User: How can a nanobody hold a site where oily side chains and exposed backbone lie beside charged residues? The target is a bacterial YCII-related domain-containing protein.

Target sequence: MSDQTLFLAVFLGGKDNPRMKAWMALPEAERRAKEKEGIAAWHAWVERHKAQIVEMGGPLGKTKSISERGIVDTTNLLTGFTVLRAESAEAAAKLFENHPHFALFPGESVEVMPVLAIPGA

Starting nanobody: QVQLVESGGGLVQAGGSLRLSCAVSGRTNLIWFLGWFRQAPGKEREFVAGIIVFFGITYVADSAKGRFTISRDNAKNSVYLQMDSLKPEDTALYYCAATDKYPPSETYKEEEFEYWGQGTQVTVSS

Backbone model:
């Protein structure tokens, strides 16, 4: 039984952020080369931390908002997620220092939060 | 250990469509790339299409571009190859393949893939 806590990491950076606009303005060949570099770095990050990754996750698509007013289309800053185990929030956060999401790709940040126990005892 | 099981092959007339499926099971949480290869009689196995699991980014070989589409269903842990406008030249044994490594070449060589299905036959008649 692991003593580590489950954490949700979300990759933030919507399509309208200034870094994304600069990225899309690159010549296609240059953008493709940078994409290849970023994907390789992300793969290397996964390999370094594979023992802690519970679910690699993936990209997030279009968003529906559901409230008492019904169901509507909306936007947010969430672009992807990963689920991992770490000894603490600080340890979980350190895994993402200089992460390719914002170091090589035009992402803005990564946010990491613990998955709390269901209240009951 | 990862297991890949293809289905959906068969006989179809030129201009027709088929959808191949690959069920992925076992320890799949670190599979990086899923793809389809094919081998026609007397030819080497060649890359057809692939997807980087985490990014959802797809690649399609020039011979299939505009006609074939690769997609993934995370809920079913399956990969699909939709083949439209089929030609007799598409006749081949189609293999699903997977790797936990980043393929370093743009040609996606078969030796870079660790896990293979048994293959499903696609035959396109004129």
């Amino acid at each position: 039984m692991s003593d580590q806590t489950l954490f949700l990491a979300v990759f933030l950076g919507g399509k309208d952020n200034p870094r994304m606009k600069a990225w899309m303005a690159l010549p296609e060949a240059e953008r493709r080369a940078k994409e290849k570099e970023g994907i390789a770095a992300w793969h290397a990050w996964v390999e370094r931390h594979k023992a802690q990754i519970v679910e690699m996750g993936g990209p997030l698509g279009k968003t529906k908002s559901i409230s008492e007013r019904g169901i509507v289309d909306t936007t947010n800053l969430l672009t992807g997620f990963t689920v991992l185990r770490a000894e603490s929030a600080e340890a979980a956060a350190k895994l993402f220092e200089n992460h390719p999401h914002f170091a090589l790709f035009p992402g803005e940040s990564v946010e990491v939060m613990p998955v709390l126990a269901i209240p009951g005892a | 250990q990862v297991q890949l099981v293809e289905s959906g092959g068969g006989l179809v007339q030129a201009g027709g469509s088929l959808r191949l499926s690959c069920a992925v099971s076992g320890r799949t949480n670190l599979i990086w790339f899923l793809g389809w290869f094919r081998q026609a009689p007397g030819k080497e196995r060649e890359f057809v299409a692939g997807i980087i699991v985490f990014f959802g980014i797809t690649y399609v070989a020039d011979s299939a571009k505009g006609r074939f589409t690769i997609s993934r269903d995370n809920a079913k842990n399956s990969v699909y190859l939709q083949m439209d406008s089929l030609k007799p030249e598409d006749t081949a044994l189609y293999y699903c393949a997977a790797t936990d490594k980043y393929p370093p070449s743009e040609t996606y060589k078969e030796e870079e893939f660790e896990y293979w299905g048994q293959g499903t036959q696609v035959t396109v008649s004129s």

Reply: It has to suit both the shape and the chemistry of that surface. The structures and binding effects described here are all computed, not measured. Numbering is sequential along each chain, with no antibody scheme. Each trial edits the best design so far, and only improvements carry forward.

User: Does Phe54→Leu, in the binder's CDR2 loop, enhance binding?

Reply: No, it reduces predicted binding. Phe54 rests against target Phe11, Trp42, Met56, Gly57 and Gly58. With leucine the binder has no reliable placement, so new contacts are unknown. A flat ring probably covers the exposed glycine backbone better than a branched chain.

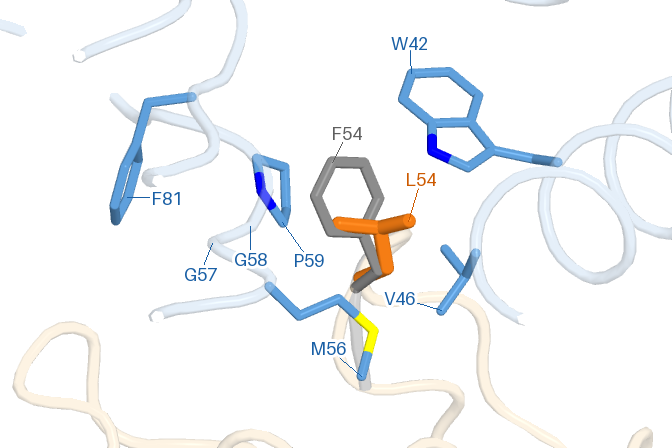
Phe54→Leu near target Trp42, Met56 and Gly57, with the old side chain gray, the new one orange and target residues blue. In every panel, a dashed line is a polar contact in that particular model; some don't hold up in repeat predictions, and the text doesn't count them.

User: Would Leu30→Glu in CDR1 likely compromise the binder's hold?

Reply: Yes, the prediction is a weaker hold. Leu30 lies against target Lys50 and Ile53. Glutamate could in principle pair with the lysine, but the modelled complex is too uncertain to show that. Losing nonpolar contact may be the cost.

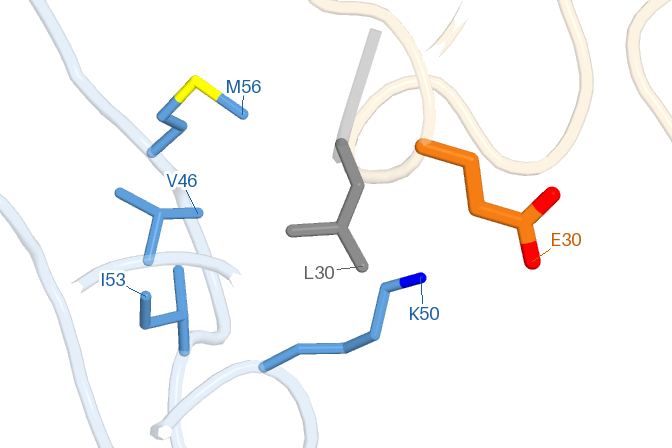
Leu30→Glu near target Lys50 and Ile53.

User: Does the Phe55→Thr variant bind less well than the best design so far?

Reply: Yes, it is predicted to bind far less well. This CDR2 ring meets target Ile39, Trp42 and Phe105. The variant's contacts are uncertain, but small, polar threonine seems a poor match for that hydrophobic cluster.

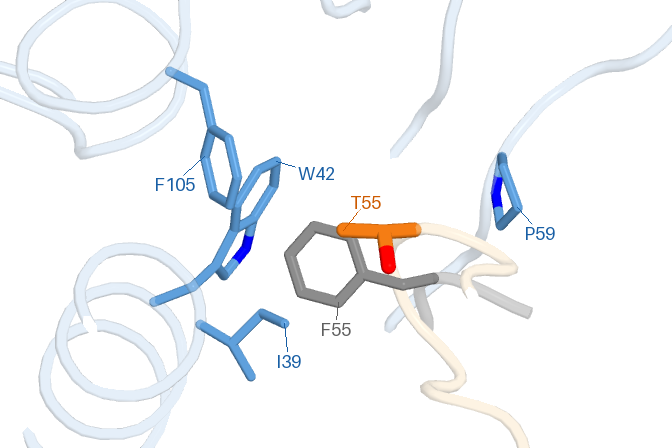
Phe55→Thr near target Ile39, Trp42 and Phe105.

User: After Trp32→Phe, how well does this binder bind?

Reply: Less well, by prediction. Trp32 in CDR1 spans target Ile39, Trp42, His43 and Met56. Phenylalanine stays aromatic yet yields no dependable arrangement, suggesting that the larger indole surface matters.

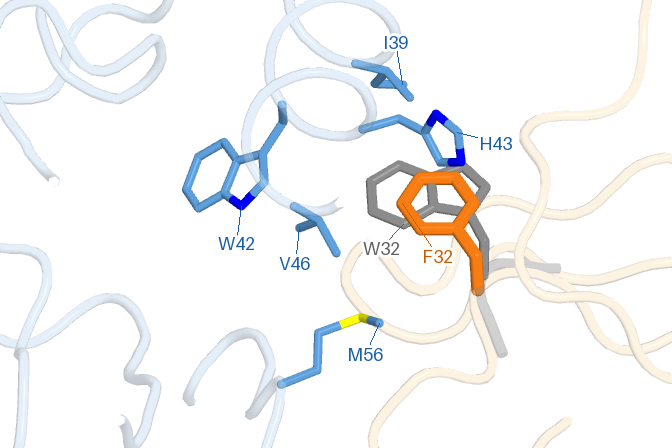
Trp32→Phe near target Ile39, Trp42, His43 and Met56.

User: Quick sanity check on Leu30→Asp: gain, loss, or wash?

Reply: A predicted loss. Aspartate trades leucine's contacts with target Lys50 and Ile53 for a salt bridge to that lysine. Binder Asp100 also pairs with the lysine, and binder Asn29 gains a hydrogen bond to the backbone of target Met56. Polar groups must shed water to pair, so these bonds may not repay the lost packing.

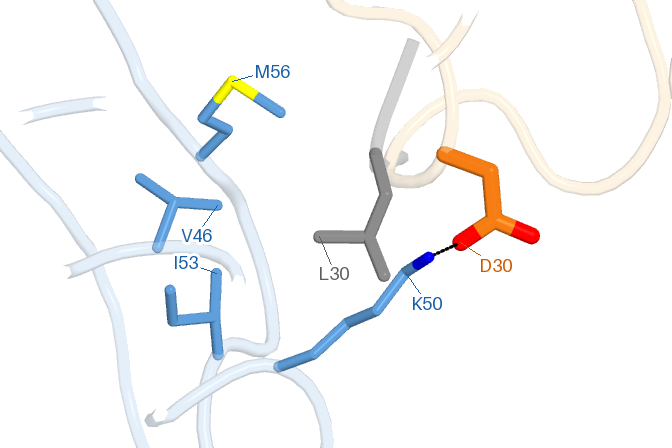
Leu30→Asp near target Lys50, Ile53 and Met56.

User: Does Ile52→Ser in CDR2 enhance binding?

Reply: No, computed binding falls sharply. Ile52 touches target Ile39, and with serine the binder's position is unclear. The isoleucine may also brace its own loop, which a small polar residue would do poorly.

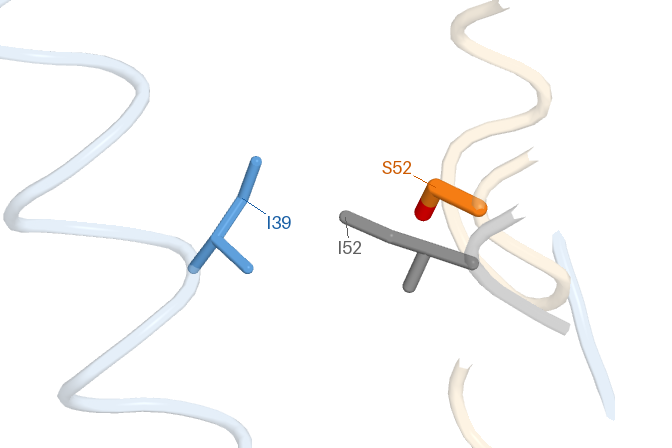
Ile52→Ser near target Ile39.

User: Would Phe55→Gly compromise the hold?

Reply: Yes, severely, in the prediction, and no trustworthy complex emerges. Glycine removes the whole side chain that meets target Ile39, Trp42 and Phe105, and may also loosen CDR2.

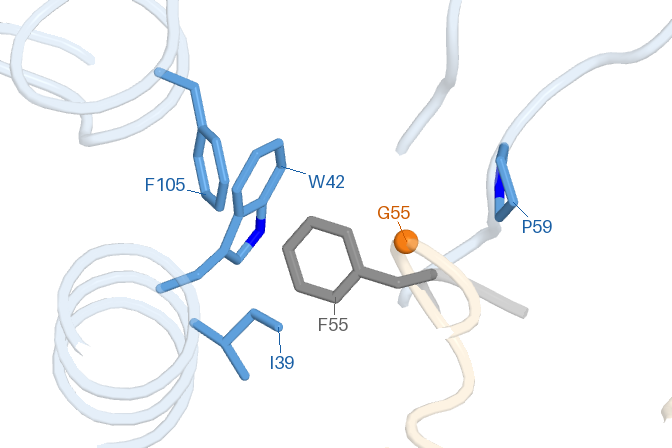
Phe55→Gly near target Ile39, Trp42 and Phe105.

User: Does Phe55→Ile bind less well than the best design so far?

Reply: Yes, its expected binding is far weaker. Its contacts cannot be assigned, but being hydrophobic is apparently not enough here. Target Trp42 and Phe105 may favor an aromatic partner.

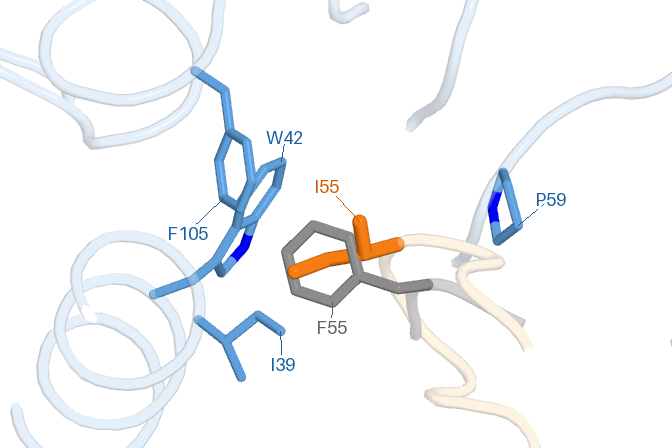
Phe55→Ile near target Ile39, Trp42 and Phe105.

User: After Phe54→Thr, how well does it bind?

Reply: Far less well in the model, with no settled placement. Threonine probably covers little of the ring's patch around target Trp42 and Gly57. It is smaller and more polar than leucine, which fits its larger loss.

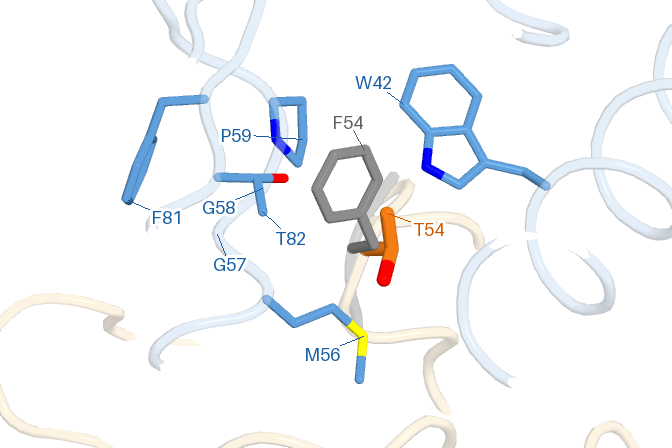
Phe54→Thr near target Trp42, Met56, Gly57 and Gly58.

User: Quick check on Ile31→Arg: gain, loss, or wash?

Reply: A large predicted loss. Ile31 in CDR1 only grazes target Met56, and the variant's fit is unresolved, so contacts do not explain the drop. A long, charged side chain might disturb the loop.

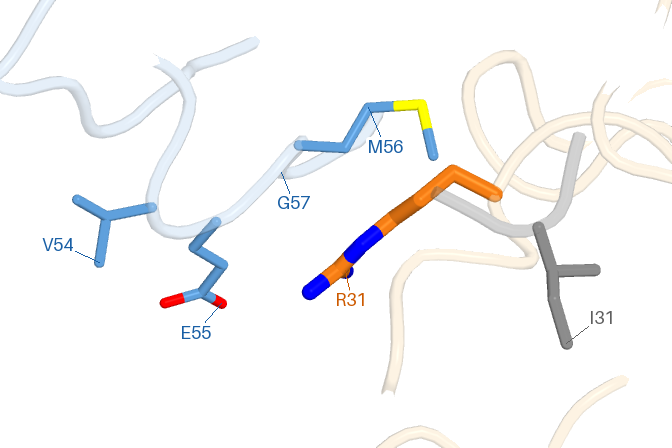
Ile31→Arg, overlaid on the earlier design's pose, near target Val54, Glu55 and Met56.

User: Does Trp32→Gln enhance binding?

Reply: No, it greatly reduces predicted binding and leaves the geometry in doubt. Glutamine can donate a hydrogen bond, as tryptophan can, but probably cannot replace its broad face against target Ile39, Trp42, His43 and Met56.

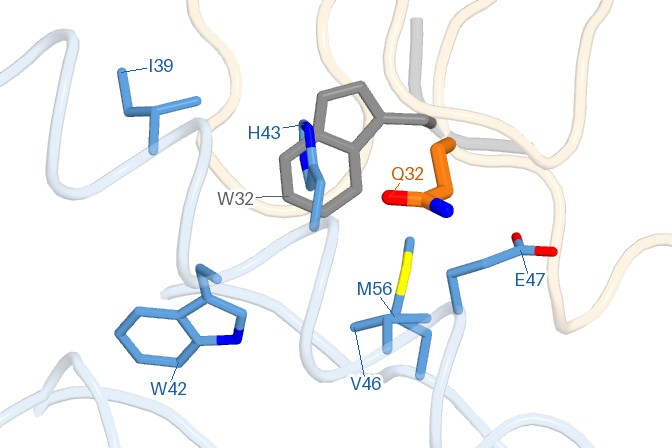
Trp32→Gln near target Trp42, His43 and Met56.

User: Would Ile31→Met compromise the hold?

Reply: Yes, the modelled hold is far weaker. Isoleucine's slight contact with target Met56 again explains little, and methionine's contacts are unknown. Since a neutral replacement also suffers, the branched shape of isoleucine may support CDR1.

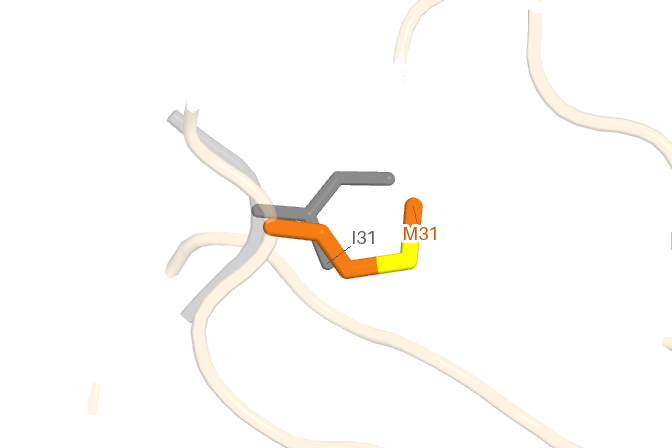
Ile31→Met on the binder.

User: Does Lys101→Tyr bind less well than the best design so far?

Reply: Yes, far less well, by prediction. Lys101 in CDR3 merely brushes target His43, and the variant cannot be placed reliably. The contacts leave this result unexplained.

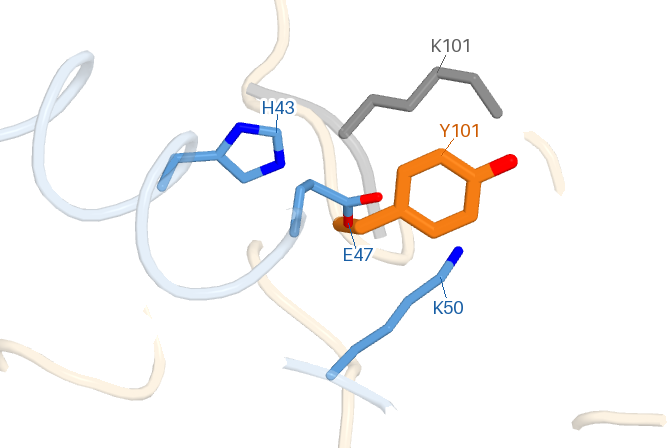
Lys101→Tyr, overlaid on the earlier design's pose, near target His43, Glu47 and Lys50.

User: After Leu30→Ile, how well does it bind?

Reply: It is expected to bind less well. Leucine reaches target Lys50 and Ile53, whereas isoleucine keeps no consistent contact. The two are the same size, so branching closer to the backbone probably spoils the fit.

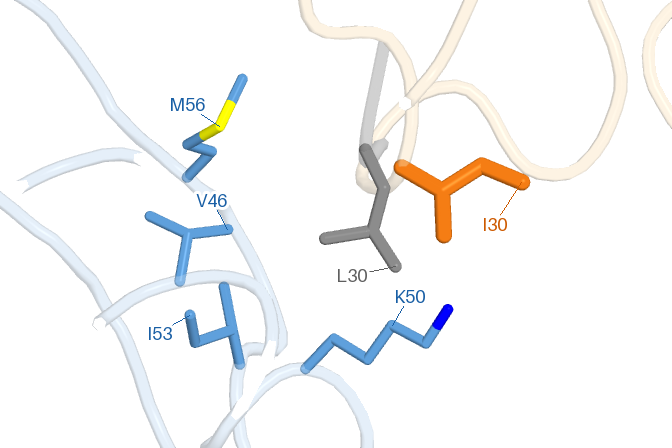
Leu30→Ile near target Lys50 and Ile53.

User: And Trp32→Met: gain, loss, or wash?

Reply: A large computed loss, with no clear bound arrangement. Flexible methionine presumably cannot reproduce a rigid ring's fit against target Trp42 and His43. Phenylalanine's smaller penalty supports that reading.

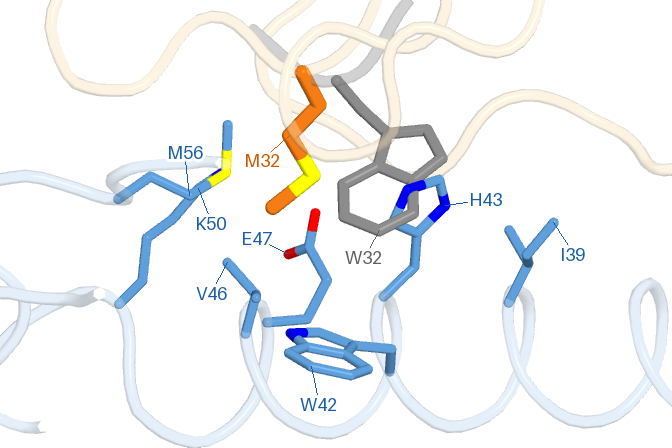
Trp32→Met near target Trp42, His43 and Met56.

User: Does Phe55→Trp enhance binding?

Reply: No, predicted binding drops steeply, so the starting nanobody remains the best design so far. Tryptophan's placement is uncertain, but it may be too bulky beside target Ile39, Trp42 and Phe105. Smaller residues also lose, suggesting a close match to phenylalanine.

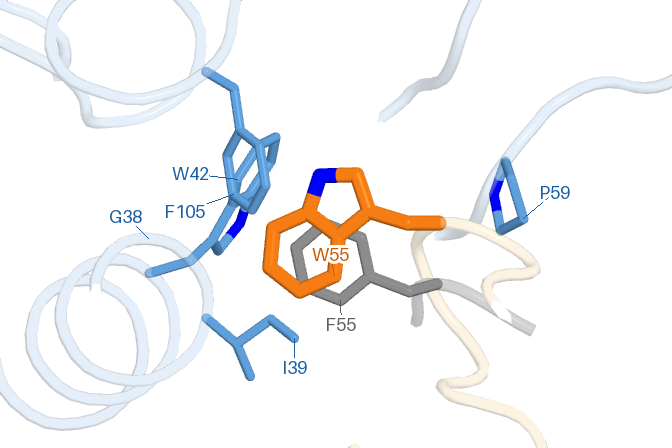
Phe55→Trp near target Ile39, Trp42 and Phe105.

User: Would Asp100→Thr in CDR3 compromise the hold?

Reply: Unlikely; the hold is predicted to tighten greatly. Asp100 makes a backbone hydrogen bond to target His43, but puts its negative charge near target Glu47. Neutral threonine keeps the bond and probably relieves the repulsion. The gain comes despite binder Ile52 losing contact with target Ile39, and this edit carries forward.

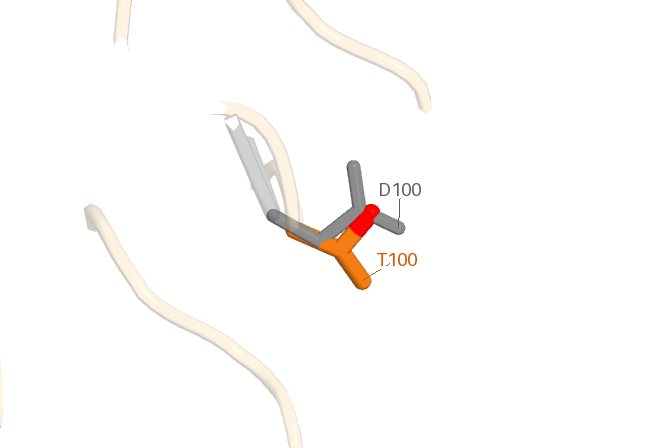
Asp100→Thr on the binder.

User: With Pro104→Asp added, does it bind less well than the best design so far?

Reply: No, it is predicted to bind better, and the edit is kept. Neither residue at this CDR3 position makes lasting contact with the target, so contacts do not explain the gain. Replacing proline might let the loop adopt a more suitable shape.

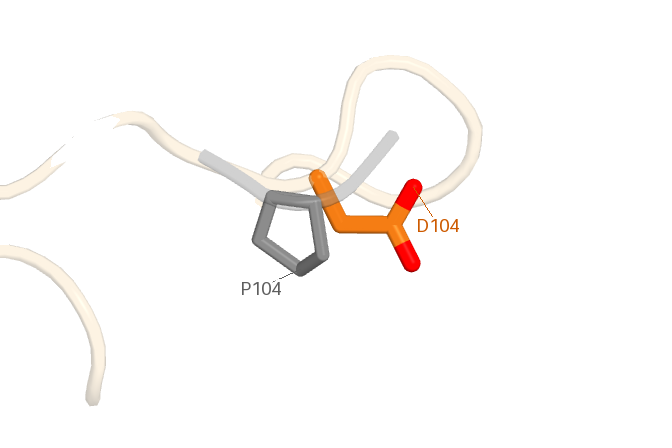
Pro104→Asp on the binder.

User: Which design is best overall?

Reply: The one carrying Asp100→Thr and Pro104→Asp. Its predicted binding is far better than the starting nanobody's, and its interface is modelled with confidence.

Final sequence: QVQLVESGGGLVQAGGSLRLSCAVSGRTNLIWFLGWFRQAPGKEREFVAGIIVFFGITYVADSAKGRFTISRDNAKNSVYLQMDSLKPEDTALYYCAATTKYPDSETYKEEEFEYWGQGTQVTVSS

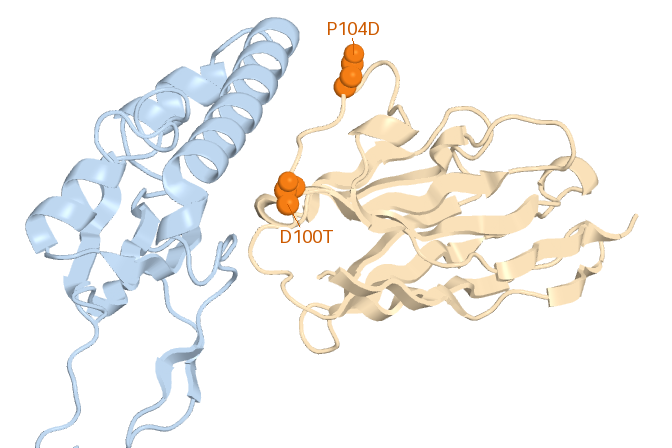
The final complex, with the target pale blue, the binder pale orange, and binder Thr100 and Asp104 as orange spheres.

User: What does this target want from a binder?

Reply: The predictions favor closely fitted aromatic side chains: binder Trp32 against target Trp42, His43 and Met56; binder Phe54 against target Phe11, Trp42 and Met56 through Gly58; and binder Phe55 against target Ile39, Trp42 and Phe105. Beside them, they favor binder Leu30 against target Lys50 and Ile53, and neutral threonine at binder position 100, bonding through backbone to target His43.

Other modelled contacts are untested by edits: binder Tyr102 meets target Ile39, Ala40 and His43, binder Ile57 meets target Ile39, and binder Asn29 bonds to the backbone of target Ile53. The predictions also favor binder Ile31, Ile52, Lys101 and Asp104, although these make little direct contact in the final design.

They argue against resizing the binder's aromatic rings, trading fitted nonpolar contact for a salt bridge, and placing negative charge beside target Glu47.